Q: The target is an Sm domain-containing protein from Tubulinosematidae: MPATNIFESFINKEISVKTQDTMYYGKLISIDGYLNCILENSTIVFNNNELKEDVLFIKGASIDHISIK

The starting nanobody, numbered sequentially along its chain, is: QVQLQESGGGLVQPGGSLRLSCAASGRISSNYAMSWFRQAPGKEREFVAVAPSSGGPKFYADSVQGRFTVSRDDAKNTVYLQMNSLKPEDTAVYYCAIARMRGGGLTVDYWGQGTQVTVSA

Predicted starting complex, target first:
Amino acid sequence: MPATNIFESFINKEISVKTQDTMYYGKLISIDGYLNCILENSTIVFNNNELKEDVLFIKGASIDHISIK
Amino acid sequence: QVQLQESGGGLVQPGGSLRLSCAASGRISSNYAMSWFRQAPGKEREFVAVAPSSGGPKFYADSVQGRFTVSRDDAKNTVYLQMNSLKPEDTAVYYCAIARMRGGGLTVDYWGQGTQVTVSA
Repeated sequence: MPATNIFESFINKEISVKTQDTMYYGKLISIDGYLNCILENSTIVFNNNELKEDVLFIKGASIDHISIK
Repeated sequence: QVQLQESGGGLVQPGGSLRLSCAASGRISSNYAMSWFRQAPGKEREFVAVAPSSGGPKFYADSVQGRFTVSRDDAKNTVYLQMNSLKPEDTAVYYCAIARMRGGGLTVDYWGQGTQVTVSA
């Protein structure tokens, strides 16, 4: 039986990423073995502020959870 | 050669809760992720949740985020899935899976036998 590659199934999907104080929304472009994520067309939500970034790096160690659409 | 033993499935009313457990026998290194998948009748097996490490980020399908919580007890080599606010759409066979981080991904090495969860009035 071929192995299932969990992270490949997440690439190019819209995701949300929760860190301690911040929510990130965007399209997952890459994720590495340390769970560092690169998102495209991102929205950053922090303390009632909203920021947009074309490309965003999120350090895996900062992540509480990720939801995949 | 890791063996996975799932438990905790059953019949529950909508809005109810269940806690699934999956104990792994054999040695599991710190680089293994413990995960849950499910398969409803007539559908393909789908991702539910993964805990890539005991203290790190958790990943959820959007359809279960906020209702399901994955957790690990590494002393017992056990992964749990706490399922709250269950819906008929959650009816499926739930599979435990052990995966390893490989270069560019998280690859499932071992599958459990599955446990049936049925949510019905």

A: All structures and effects here are computed predictions, with no binding measurements behind them.

Q: What does S35Y/F59L do to the binder?

A: It is predicted to be deleterious. Binder S35 grazes target I6, while F59 fills a hydrophobic patch of target F7, F10, I31, L35, I66 and I68. The variant cannot be placed reliably, so crowding by tyrosine and a poorer fit of leucine are only possibilities.

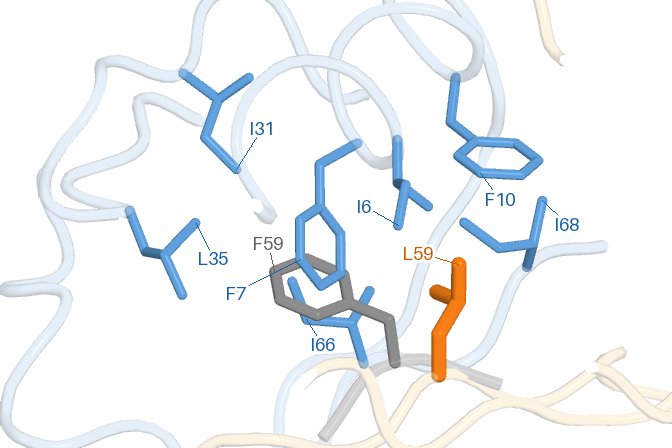
F59L near target F7, F10 and I66, with the old side chain gray, the new one orange and target residues blue. Dashes in these pictures mark polar contacts in a single prediction; only those that persist from model to model count as bonds in the text.

Q: What about G105A/T107I in CDR3?

A: Predicted affinity falls sharply. Binder G105 brushes target N5 and F7, and T107 rests on target A3. The new contacts are uncertain, but this stretch may lack room for added bulk.

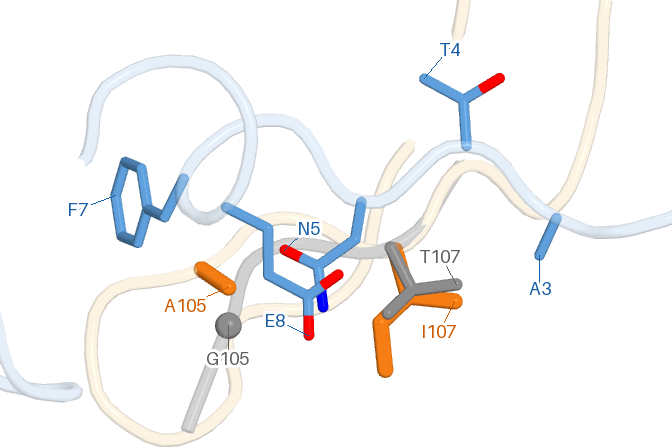
G105A/T107I overlaid on the baseline pose, near target A3, N5 and F7.

Q: And P52I/V108T?

A: This is expected to reduce affinity. Binder P52 touches target L35; V108 lies against target T4 and I6, with a backbone hydrogen bond to T4. No dependable pose emerges, though threonine would put a hydroxyl where a methyl seems better suited.

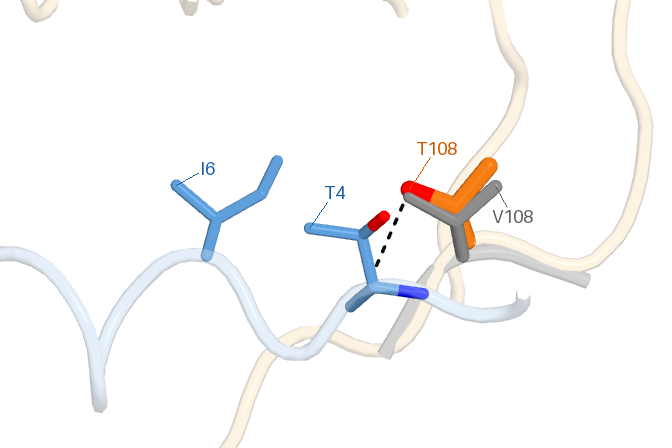
V108T beside target T4 and I6.

Q: How does F59L/V108K fare?

A: Predicted affinity falls, and the binding arrangement is unresolved. Leucine removes the ring from the target's hydrophobic patch, and lysine would bring charge beside target I6. Either could be responsible.

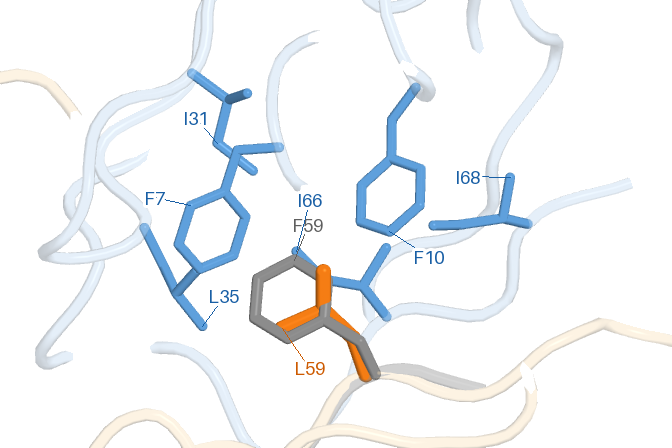
F59L among target F7, F10, I31, L35, I66 and I68.

Q: What happens with P57I/K58R in CDR2?

A: It is predicted to be strongly deleterious. Binder P57 sits against target L35 and I63, and the K58 backbone hydrogen-bonds to those of target D64 and I66. Proline's rigidity may align that pairing, but the variant gives no trustworthy structure to check.

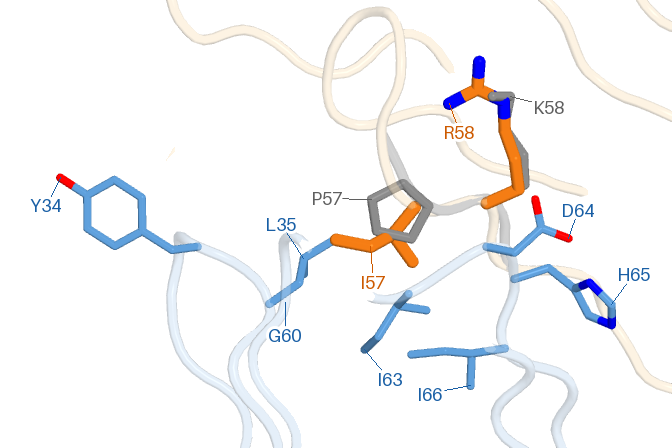
P57I/K58R near target L35, I63, D64 and I66.

Q: And S35R/G56D?

A: The pair is expected to reduce affinity greatly, with no clear placement. Binder S35 in CDR1 only skims target I6, as G56 does target D64. Arginine might crowd the nonpolar I6, and aspartate might repel D64.

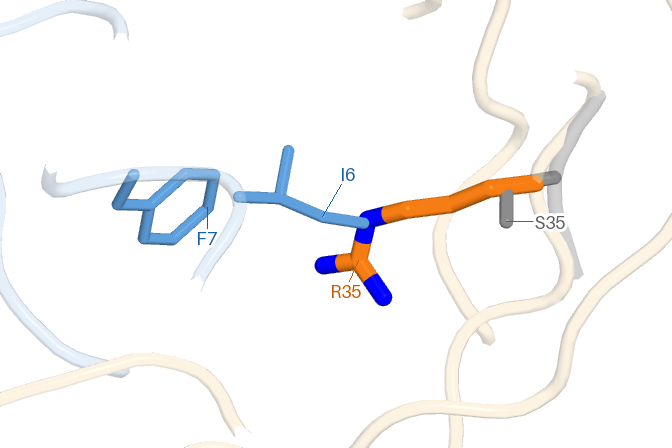
S35R overlaid on the baseline pose, beside target I6 and F7.

Q: What comes of P57Y/G103L?

A: Predicted affinity falls steeply. Tyrosine replaces the compact proline against target L35 and I63, while binder G103 has no lasting contact to lose. The new geometry is uncertain; either edit could alter its loop's shape.

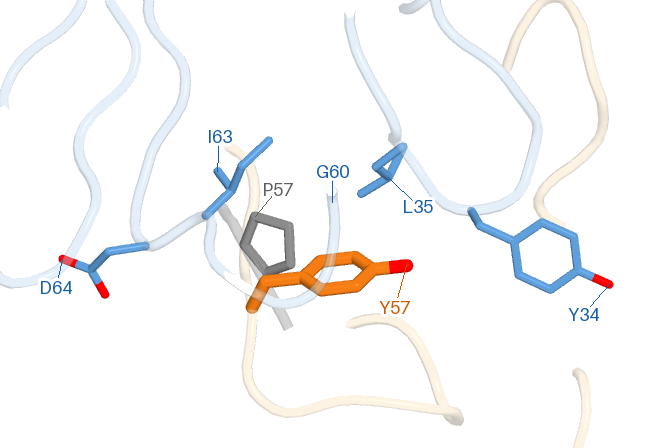
P57Y near target Y34, L35 and I63.

Q: How about N31G/K58R?

A: It is predicted to be highly deleterious, and no reliable pose results. Binder N31 makes no consistent contact and K58 bonds through its backbone, so the contacts do not explain this.

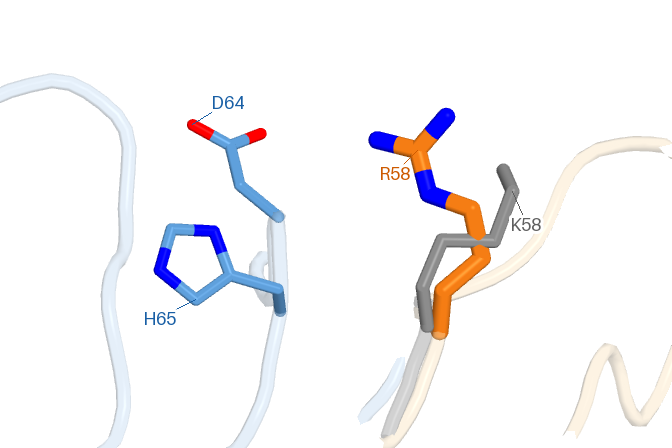
K58R beside target D64 and H65.

Q: What does M101L/G104S do?

A: It is predicted to be beneficial and becomes the baseline. Binder M101 touches target F7 and G33, whereas L101 keeps only G33. S104 reaches target D32, where glycine had no steady partner. That contact or a less flexible CDR3 may help, but the trial does not separate the edits.

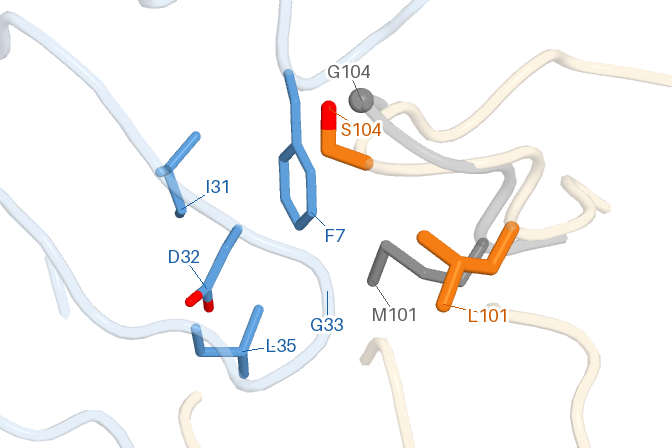
M101L/G104S near target F7, D32 and G33.

Q: And P57L/T107L on that baseline?

A: Predicted affinity falls a long way. Binder P57 still meets target L35 and I63, while T107 now only grazes target T4 and N5. The leucines cannot be located confidently, but hydrophobicity alone seems insufficient here.

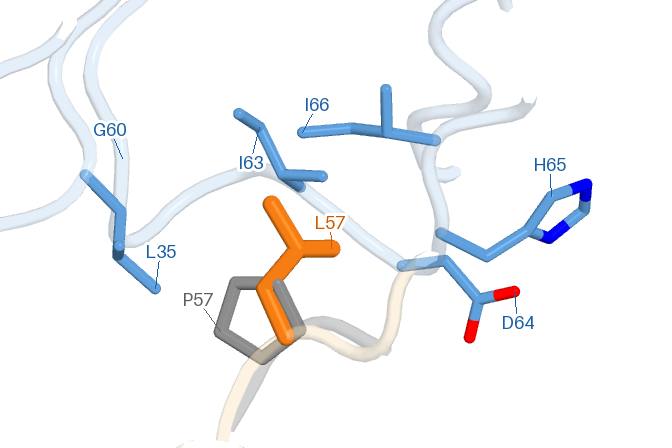
P57L overlaid on the baseline pose, near target L35 and I63.

Q: What about P57I/S104D?

A: This is expected to reduce affinity sharply, leaving the pose unclear. The proline against target L35 and I63 is gone, and aspartate would place a negative charge beside target D32, plausibly causing repulsion.

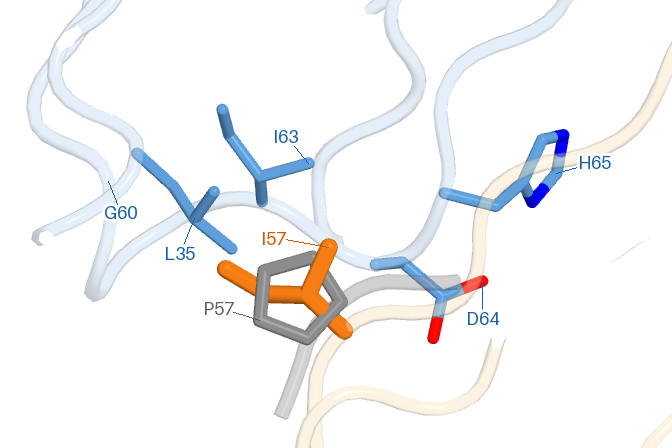
P57I near target L35, G60 and I63.

Q: How does P52L/S104G compare?

A: It is predicted to be strongly deleterious. Binder P52 lightly touches target L35 in this baseline, and reverting S104 removes the side chain that meets target D32. Leucine may also reshape CDR2, though no firm pose shows this.

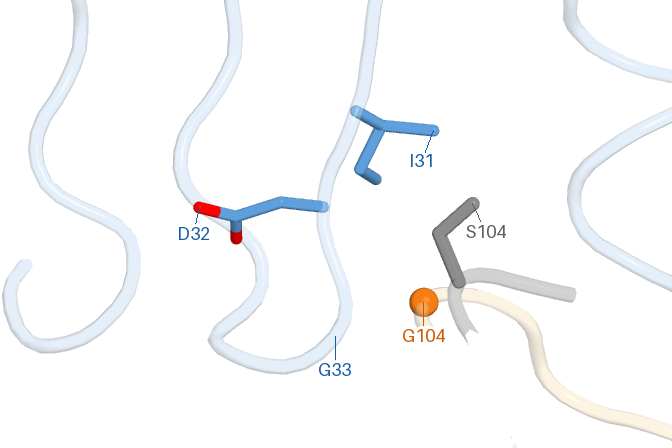
S104G beside target I31, D32 and G33.

Q: And P57I/L101G?

A: Predicted affinity falls heavily. The edits remove the proline against target L35 and I63 and the leucine against target G33. The variant's contacts are unresolved, but both loops may become too loose.

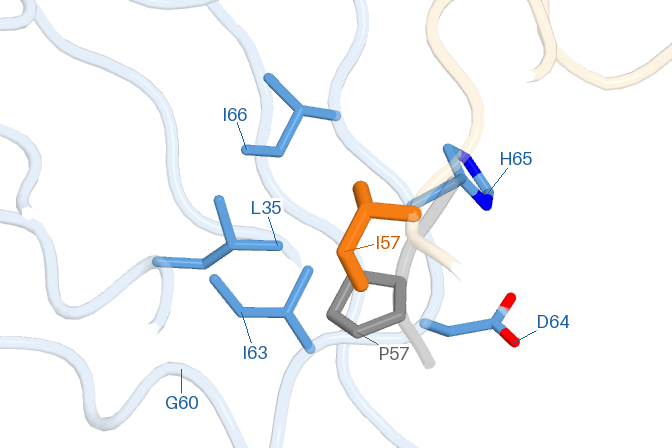
P57I near target L35, I63 and I66.

Q: What happens with K58R/F59I?

A: It is expected to enhance affinity, and both edits join the baseline. Binder R58 keeps the backbone bond to target I66 but loses the one to D64. Compared with F59, I59 keeps target F10 and I66, gains I68, and gives up F7, I31 and L35. Binder S104 also loses target D32.

With contacts mostly lost, the gain has no obvious explanation. Beta-branched isoleucine may favor the extended backbone that pairs with the target strand, as leucine would do less well, but neither edit is isolated.

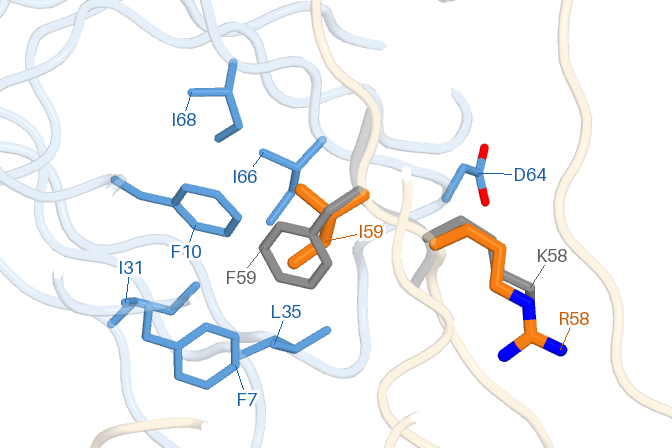
K58R/F59I near target F10, D64, I66 and I68.

Q: What about G105A/L106K?

A: Predicted affinity falls sharply. Binder A105 lacks glycine's light contact with target N5 and F7. K106 keeps the backbone bond to target I6 and the contact with F7, but loses leucine's packing against I6 and its hydrogen bond to N5. Elsewhere, binder F47 loses target I6 and L101 loses G33, while binder P52 gains target F7 and W111 gains M1. A charge beside this nonpolar helix may be shifting the interface.

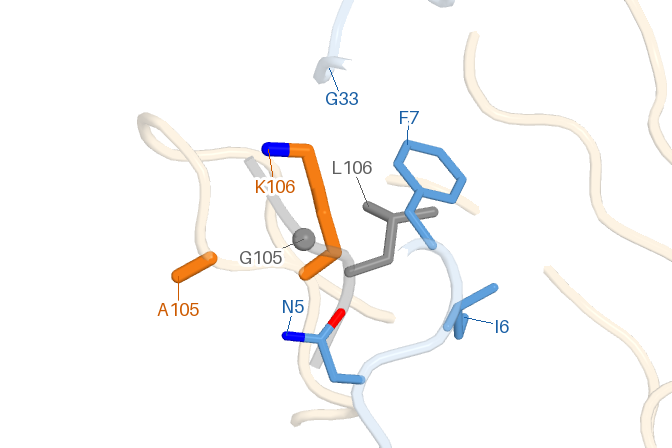
G105A/L106K near target N5, I6 and F7.

Q: And P57I/G105V?

A: The pair is predicted to be strongly deleterious, without a credible pose. Isoleucine replaces the proline against target L35 and I63, and valine may crowd target N5 and F7 or restrict CDR3's bend.

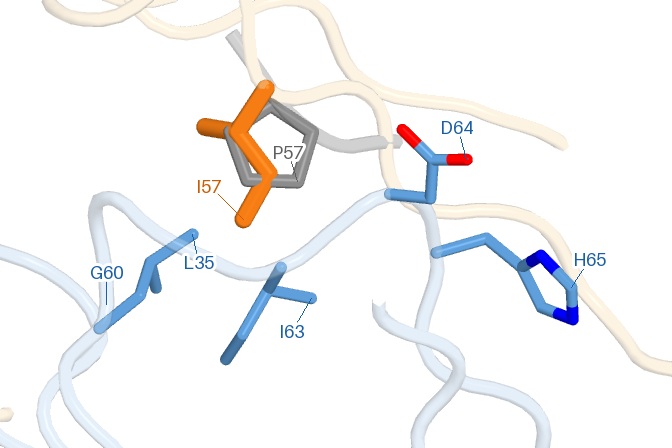
P57I near target L35, I63 and D64.

Q: Which design is best overall?

A: The one carrying K58R/F59I/M101L/G104S. Its predicted affinity is far above the start's, with moderate confidence in the modelled interface.

Its sequence is: QVQLQESGGGLVQPGGSLRLSCAASGRISSNYAMSWFRQAPGKEREFVAVAPSSGGPRIYADSVQGRFTVSRDDAKNTVYLQMNSLKPEDTAVYYCAIARLRGSGLTVDYWGQGTQVTVSA

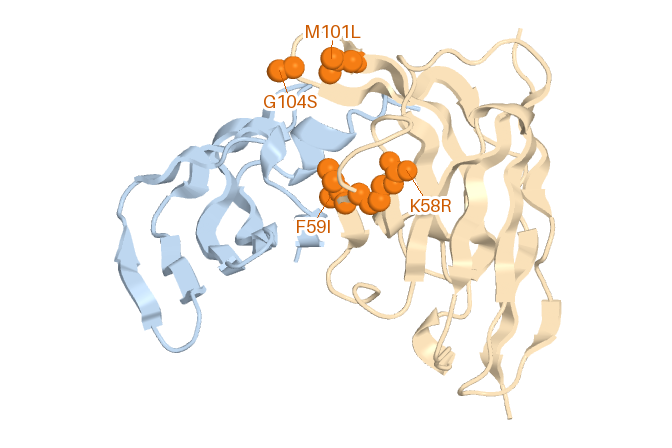
The final complex, with the target pale blue, the binder pale orange and side chains that differ from the start as orange spheres.

Q: What does this target want from a binder?

A: The predictions favor backbone pairing with its strand and nonpolar cover for its helix. Binder R58, Y60 and D62 pair with the backbone at target I66 and I68, and binder Q65 hydrogen-bonds to target H65. Hydrophobic binder residues F37, F47, L106 and V108 cover the target surface from T4 to F10, with L106 and V108 adding backbone bonds.

In CDR2, they favor prolines at 52 and 57 against target L35, and arginine at 58 together with isoleucine at 59. R58 also appears in deleterious pairs, so its context seems to matter. In CDR3, they favor leucine at 101 together with serine at 104, and glycine at 105.

They argue against replacing those prolines, adding bulk at binder positions 35, 105 or 107, putting polar or charged side chains at 106 or 108, and placing acids near target D32 or D64. Every trial pairs its edits, so each single-position preference remains an inference.